Mutating a minibinder against the chi subunit of DNA polymerase III

The target is the DNA polymerase III chi subunit from Marinimicrobium.

Target sequence: MNRIDFYILPSDAPEARWHFVGRLADKAARLGHRVLIAVDNAEQAQALDEHLWAQPEDSFLPHRRLGDTDAPAAAVEITDSEQCGDHRDVLINLRTAVPSHFEQFERLAEVVIQAPEVLKTTREHFSFYKSRGYPVRHQQL

Starting binder sequence: RSRVDERFSAEEVDIVINMVLAKWVLSDEGAEEIDSLSLPELRARAREVIEEMSDEEFRAMLAEGRESRRGTL

Here is the predicted structure of the unmutated complex.
Amino acid sequence: MNRIDFYILPSDAPEARWHFVGRLADKAARLGHRVLIAVDNAEQAQALDEHLWAQPEDSFLPHRRLGDTDAPAAAVEITDSEQCGDHRDVLINLRTAVPSHFEQFERLAEVVIQAPEVLKTTREHFSFYKSRGYPVRHQQL
Amino acid sequence: RSRVDERFSAEEVDIVINMVLAKWVLSDEGAEEIDSLSLPELRARAREVIEEMSDEEFRAMLAEGRESRRGTL
Repeated sequence: MNRIDFYILPSDAPEARWHFVGRLADKAARLGHRVLIAVDNAEQAQALDEHLWAQPEDSFLPHRRLGDTDAPAAAVEITDSEQCGDHRDVLINLRTAVPSHFEQFERLAEVVIQAPEVLKTTREHFSFYKSRGYPVRHQQL
Repeated sequence: RSRVDERFSAEEVDIVINMVLAKWVLSDEGAEEIDSLSLPELRARAREVIEEMSDEEFRAMLAEGRESRRGTL
């Protein structure tokens, strides 16, 4: 674990959060990283999957659900559980809980919109990482 | 004393406002009040804070904000 980044968006819109996640995952994948995106449940996983496929025509991000061996391998995978597969590189956390195995990743990203429920969760996660002495940074947008 | 808009560009002011917002978002102190405000209200409050900054304080936060942007994956 080399660092934890909190990306603070100047928006309260859920769509801005999904858009930023797609841009972050795309950049990481293009740099040769493997990316796991963690969400709370299957409904969120499907919504994110559909959003990523509906990206503007000037961007395309190959991705699949974690454990979907019927789909082609992809650098970017989405999980709605605590399972991480063989990911060890980039974790993008959208879950309300701190990911159980986050320490095995090189980098962890928390993506924050200024909606009250997200802010409460963000503060709990930030406090947890800080109290454990992890190298936490914030990235304003 | 001149207003911040007259001393710094719109881009520079926006960066520093967003830094103030980010610091408030991550603080437990005053969280209930912060969470009760709309984003336009929060930005207005942040502007009041930056108007009271010295130019030195403003430039320091501006530099921090620019470095923060470079740290994105």

All structures and binding outcomes described here are computed, and none comes from an experiment.

The starting binder is the first template, the design on which mutations are made and against which they are judged. D28E lengthens a loop aspartate that only grazes the target's Arg123. The variant ranks about level with the template and is not kept. Glu28 brushes Arg123 and the target's Ser127, so the extra reach appears to bring no firm interaction.

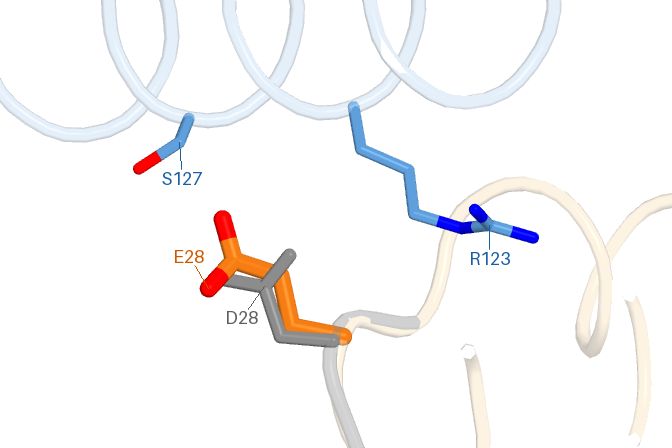
D28E beside target residues Arg123 and Ser127, with the old side chain in gray, the new one in orange and the target's residues in blue. In every panel, a dashed line is a polar contact in that particular model; the text goes by what most predictions agree on, which may be fewer bonds.

K23T replaces a lysine in the binder's first helix that lightly touches the target's His138. The modelled interface is essentially unchanged in quality, and Lys23 stays. The binder adopts a different pose, in which Thr23 hydrogen bonds to the target's Arg123. The tie may therefore reflect two comparable arrangements more than two interchangeable side chains.

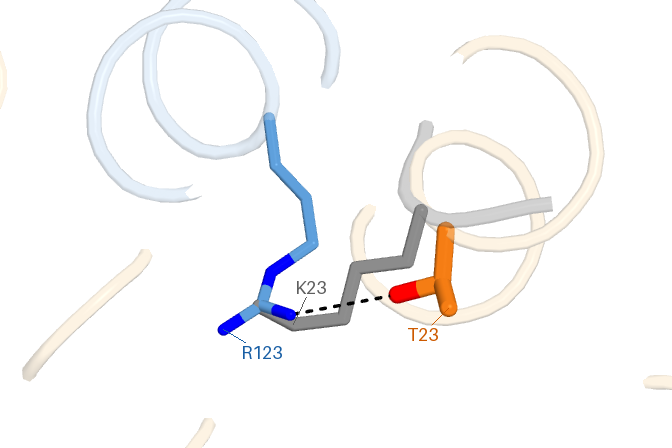
K23T near target Arg123, with the old binder laid onto the new pose.

Ser68, in the binder's fourth helix, hydrogen bonds to Gln139 and to the backbone of His138 and Gln140 on a target strand. S68T adds a methyl group to it. This mutation is computed to be unfavorable and is discarded. No reliable pose emerges, so its contacts cannot be read. Possibly the branched threonine cannot place its hydroxyl so close to the strand.

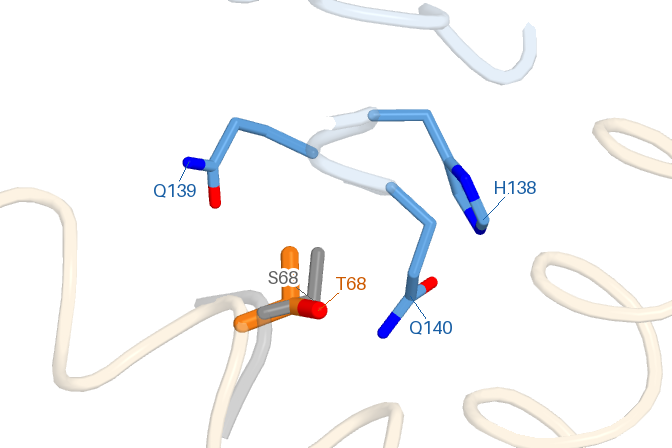
S68T with target His138, Gln139 and Gln140, the variant laid onto the template's pose.

L21V shortens a leucine in the first helix that makes glancing contact with Gln114, in a target loop. The modelled interface improves, and this variant becomes the template. Val21 is just as loosely engaged with Gln114, but the binder's Ala22 trades the target's Ile8 for His138, and its Leu39 meets the target's Pro10. The smaller side chain may let the helix settle differently.

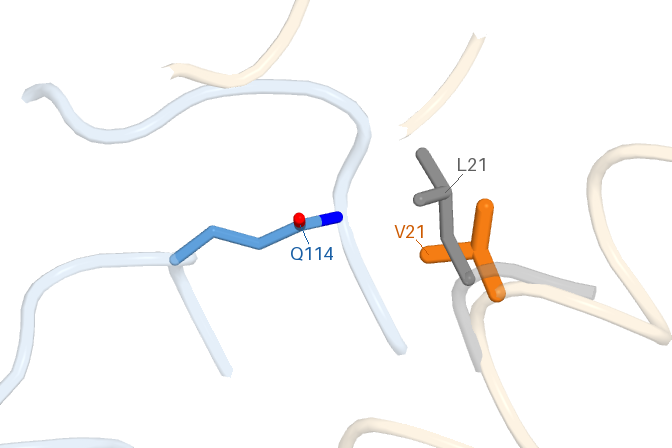
L21V beside target Gln114.

Leu42, in the binder's third helix, also skims the target's Gln114, and L42R makes it long and charged. The variant ranks far higher and takes over as the template. Arg42 hydrogen bonds to Gln114, which leucine's side chain cannot do, and a polar partner probably suits this amide better. The binder's Asn18 and Val21 also come to rest against the target's Gln140, and its Lys23 against His138, although Ser68 loses its bond to the Gln140 backbone.

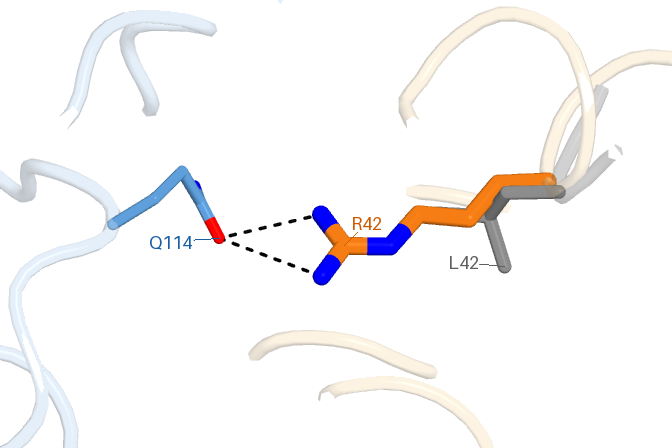
L42R with target Gln114, the old binder laid onto the new pose.

T72I alters the binder's tail, where threonine lies against the target's Tyr7 and Gln139. The mutation is computed to be favorable and joins L21V and L42R in the template. Ile72 occupies a different site, among the target's Leu24, Lys27, Ala28, Val90 and Arg107. These offer nonpolar side chains and the hydrocarbon stems of charged ones, a likely fit for isoleucine. The binder's Glu67 also gains a salt bridge and a backbone hydrogen bond with the target's Arg3.

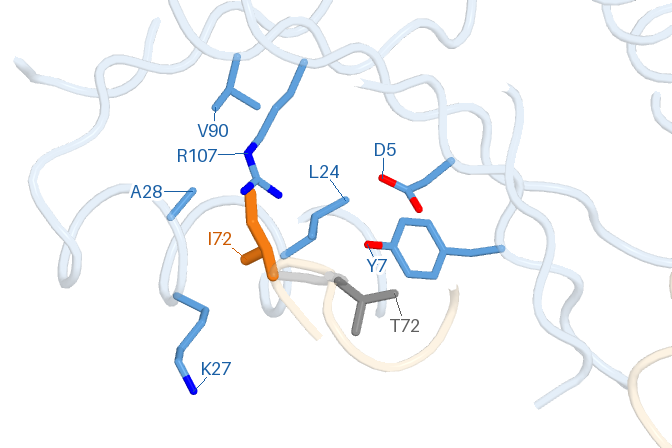
T72I among target Asp5, Tyr7, Leu24, Lys27, Ala28, Val90 and Arg107.

I72L exchanges the isoleucine in that patch for its isomer. The ranking hardly moves, and the template retains Ile72. Leu72 keeps the same target neighbors except Lys27, suggesting that nonpolar bulk matters more here than the position of the branch.

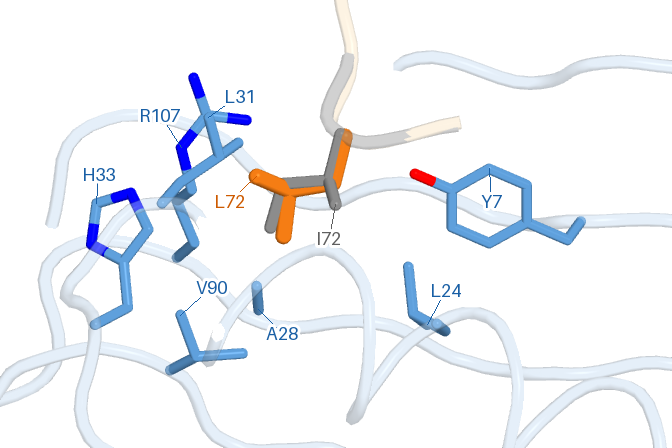
I72L among target Tyr7, Leu24, Ala28, Leu31, His33, Val90 and Arg107.

Val25, in the first helix, leans on the target's Ile8 and forms a backbone hydrogen bond with its Arg123. V25E puts a negative charge here. The modelled interface deteriorates sharply, and the valine stays. Glu25 preserves both contacts, so they alone do not explain the drop. A plausible cost is stripping water from a carboxylate next to Ile8, with no salt bridge to compensate.

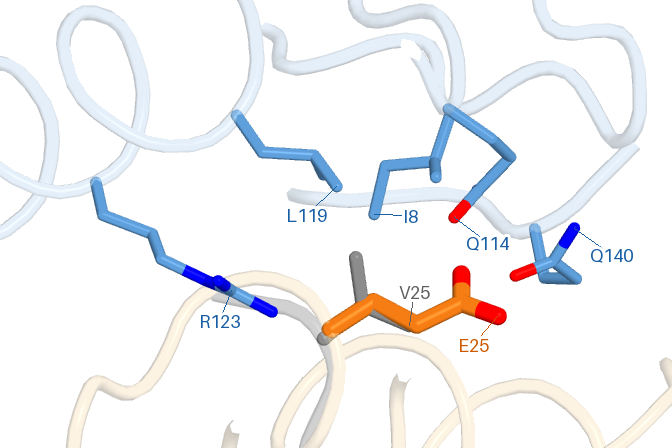
V25E with target Ile8, Gln114, Leu119, Arg123 and Gln140.

A22Q enlarges an alanine on the same helix that sits against the target's His138. This variant ranks far lower and is set aside. Gln22 reaches the target's Ile8 as well as His138, but the binder's Val21, Lys23 and Leu26 lose their contacts with Gln140, His138 and Phe6, respectively. The larger, polar side chain probably disturbs a close fit between helix and target.

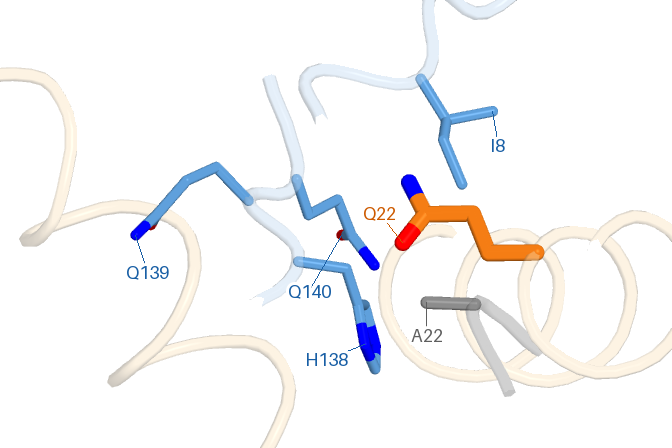
A22Q with target Ile8, His138, Gln139 and Gln140.

E64F places an aromatic ring in the fourth helix, where glutamate has only marginal contact with the target's His138. The change is computed to be neutral and is not carried forward. Phe64 lies across the target's Arg137 and His138, while the binder's Lys23 loses hold of His138. The gain and loss may offset each other.

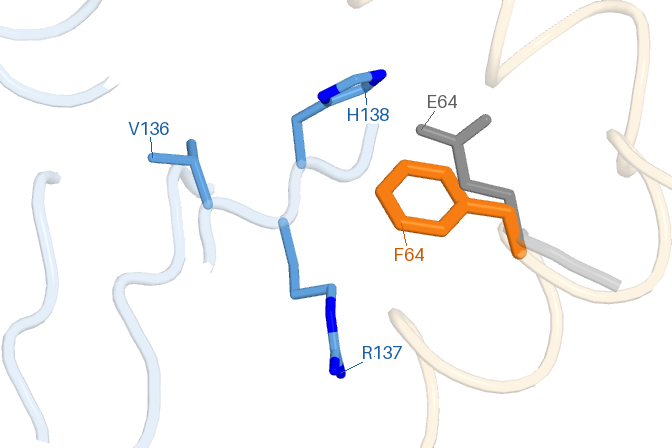
E64F beside target Val136, Arg137 and His138.

Leu26, in the first helix, nestles among the target's Phe6, Ile8, Phe126 and His138. L26F keeps it hydrophobic but makes it larger. The mutation is computed to be strongly unfavorable, so leucine remains. Phe26 reaches the target's Val112, Thr122 and Arg123 but leaves His138, as do the binder's Met19 and Ala22, and the pose shifts. The ring seems to be accommodated only by displacing the helix.

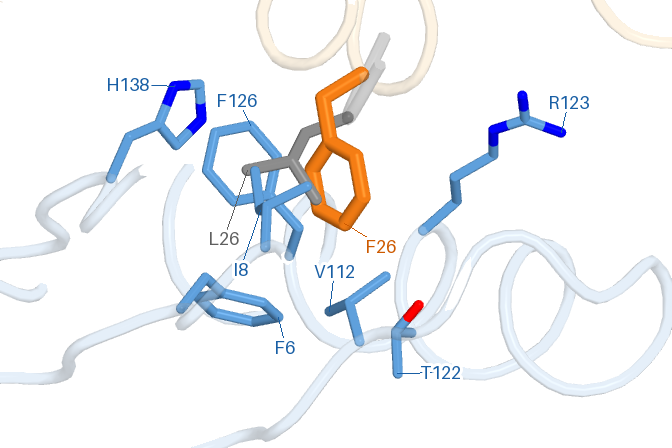
L26F among target Phe6, Ile8, Val112, Thr122, Arg123, Phe126 and His138.

R43M removes the charge from an arginine in the third helix that is barely in reach of the target's Gln140 and Leu141. The modelled interface deteriorates greatly, and the variant is dropped. Met43 has no persistent target contact, and the binder's Val21 and Leu39 come away from Gln140. The arginine's faint contacts do not account for so large an effect, though its charge may help position the helices.

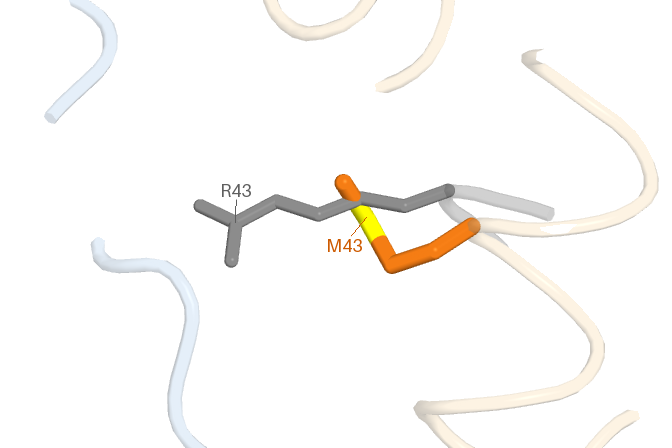
R43M, with the old binder laid onto the new pose and no target residue near enough to be drawn.

Met19, in the first helix, rests on the target's His138, and M19N makes it shorter and polar. The variant ranks much lower than the template and is not adopted. Asn19 hydrogen bonds to His138, but the binder's Glu67 loses its interactions with the target's Arg3 and its packing against Arg137. The new bond is apparently a poor substitute for methionine's flexible, nonpolar surface.

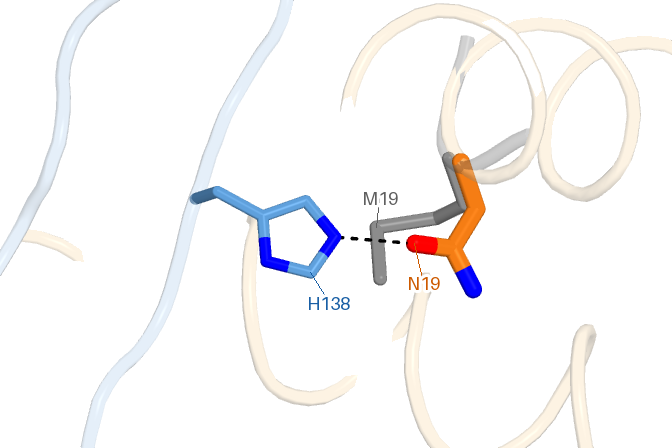
M19N beside target His138.

K23S returns to the binder's Lys23, which in the present template lies along the target's His138. This mutation is computed to be highly unfavorable, and lysine is kept. Ser23 finds no stable partner, and the binder's Val21 and Leu39 part from the target's Gln140. Lysine's long stem may support this pose. The tolerated threonine was also short, but it was tried on an earlier template and came with another pose.

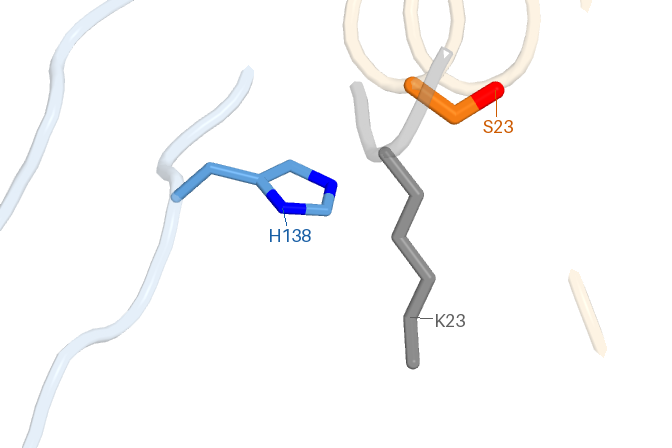
K23S beside target His138.

V21Y puts a large aromatic residue where the binder's valine meets the target's Gln140. The modelled interface deteriorates markedly, leaving the template as it is. Tyr21 touches Gln140 and the target's Gln114 and hydrogen bonds to the latter, yet the pose shifts and the binder's Lys23 and Leu39 lose His138 and Gln140, respectively. Together with the gain from L21V, this suggests that the position has little room to spare.

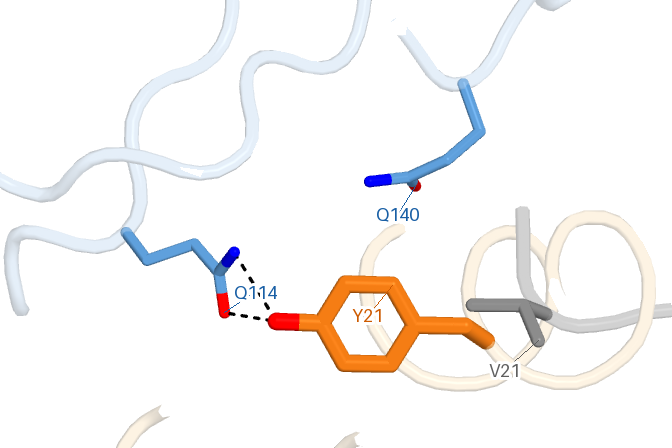
V21Y with target Gln114 and Gln140.

Asp35, in the binder's second helix, forms a salt bridge with the target's Arg123. D35L substitutes a nonpolar side chain of similar size. The variant ranks lower and is not retained. Leu35 still touches Arg123 but cannot pair with its charge, and the pose shifts, taking the binder's Asn18 and Val21 off the target's Gln140. The salt bridge probably helps hold the binder in register.

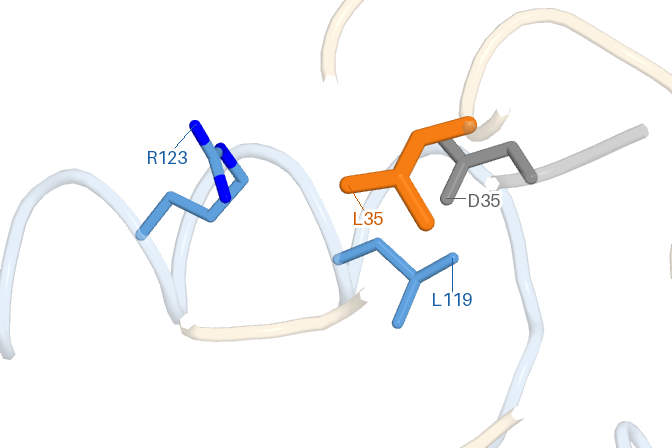
D35L with target Leu119 and Arg123.

The best design overall carries L21V, L42R and T72I. It ranks far higher than the starting binder, and its interface is predicted with confidence.

Final binder sequence: RSRVDERFSAEEVDIVINMVVAKWVLSDEGAEEIDSLSLPERRARAREVIEEMSDEEFRAMLAEGRESRRGIL

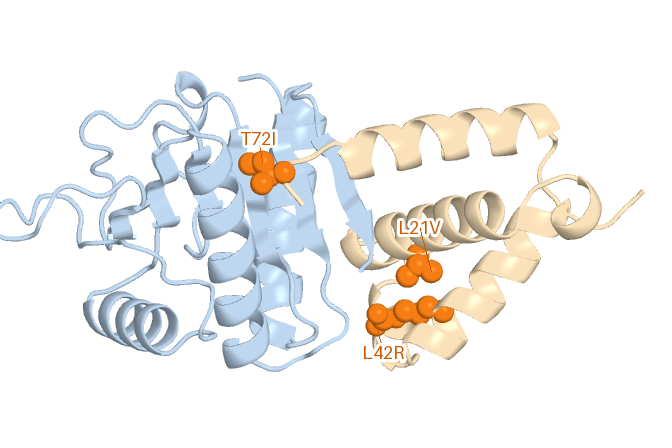
The whole final complex, with the target in pale blue, the binder in pale orange and the side chains that differ from the start as orange spheres.

The predictions favor a binder whose first helix fits closely against the target's Phe6, Ile8, Phe126, His138 and Gln140. This calls for small residues at binder positions 21 and 22, valine at 25, leucine at 26, and the long side chains of Met19 and Lys23 against His138. At the tail, isoleucine or leucine at 72 suits the patch around the target's Leu24, Ala28 and Val90.

Around this packing, the predictions favor specific polar partners: the binder's Arg42 for the target's Gln114, Asp35 for Arg123, and an unbranched Ser68 for the strand at His138 and Gln139. The binder's Glu67 pairs with the target's Arg3 and Arg137, though it was never varied, and its Arg43 is worth keeping despite scant contact. Binder positions 28 and 64 tolerate the substitutions tried. The changes to avoid are added bulk at 21, 22, 26 or 68, a negative charge at 25, shorter polar residues at 19 or 23 in this pose, and loss of charge at 35 or 43, even when the new side chain makes additional contacts of its own.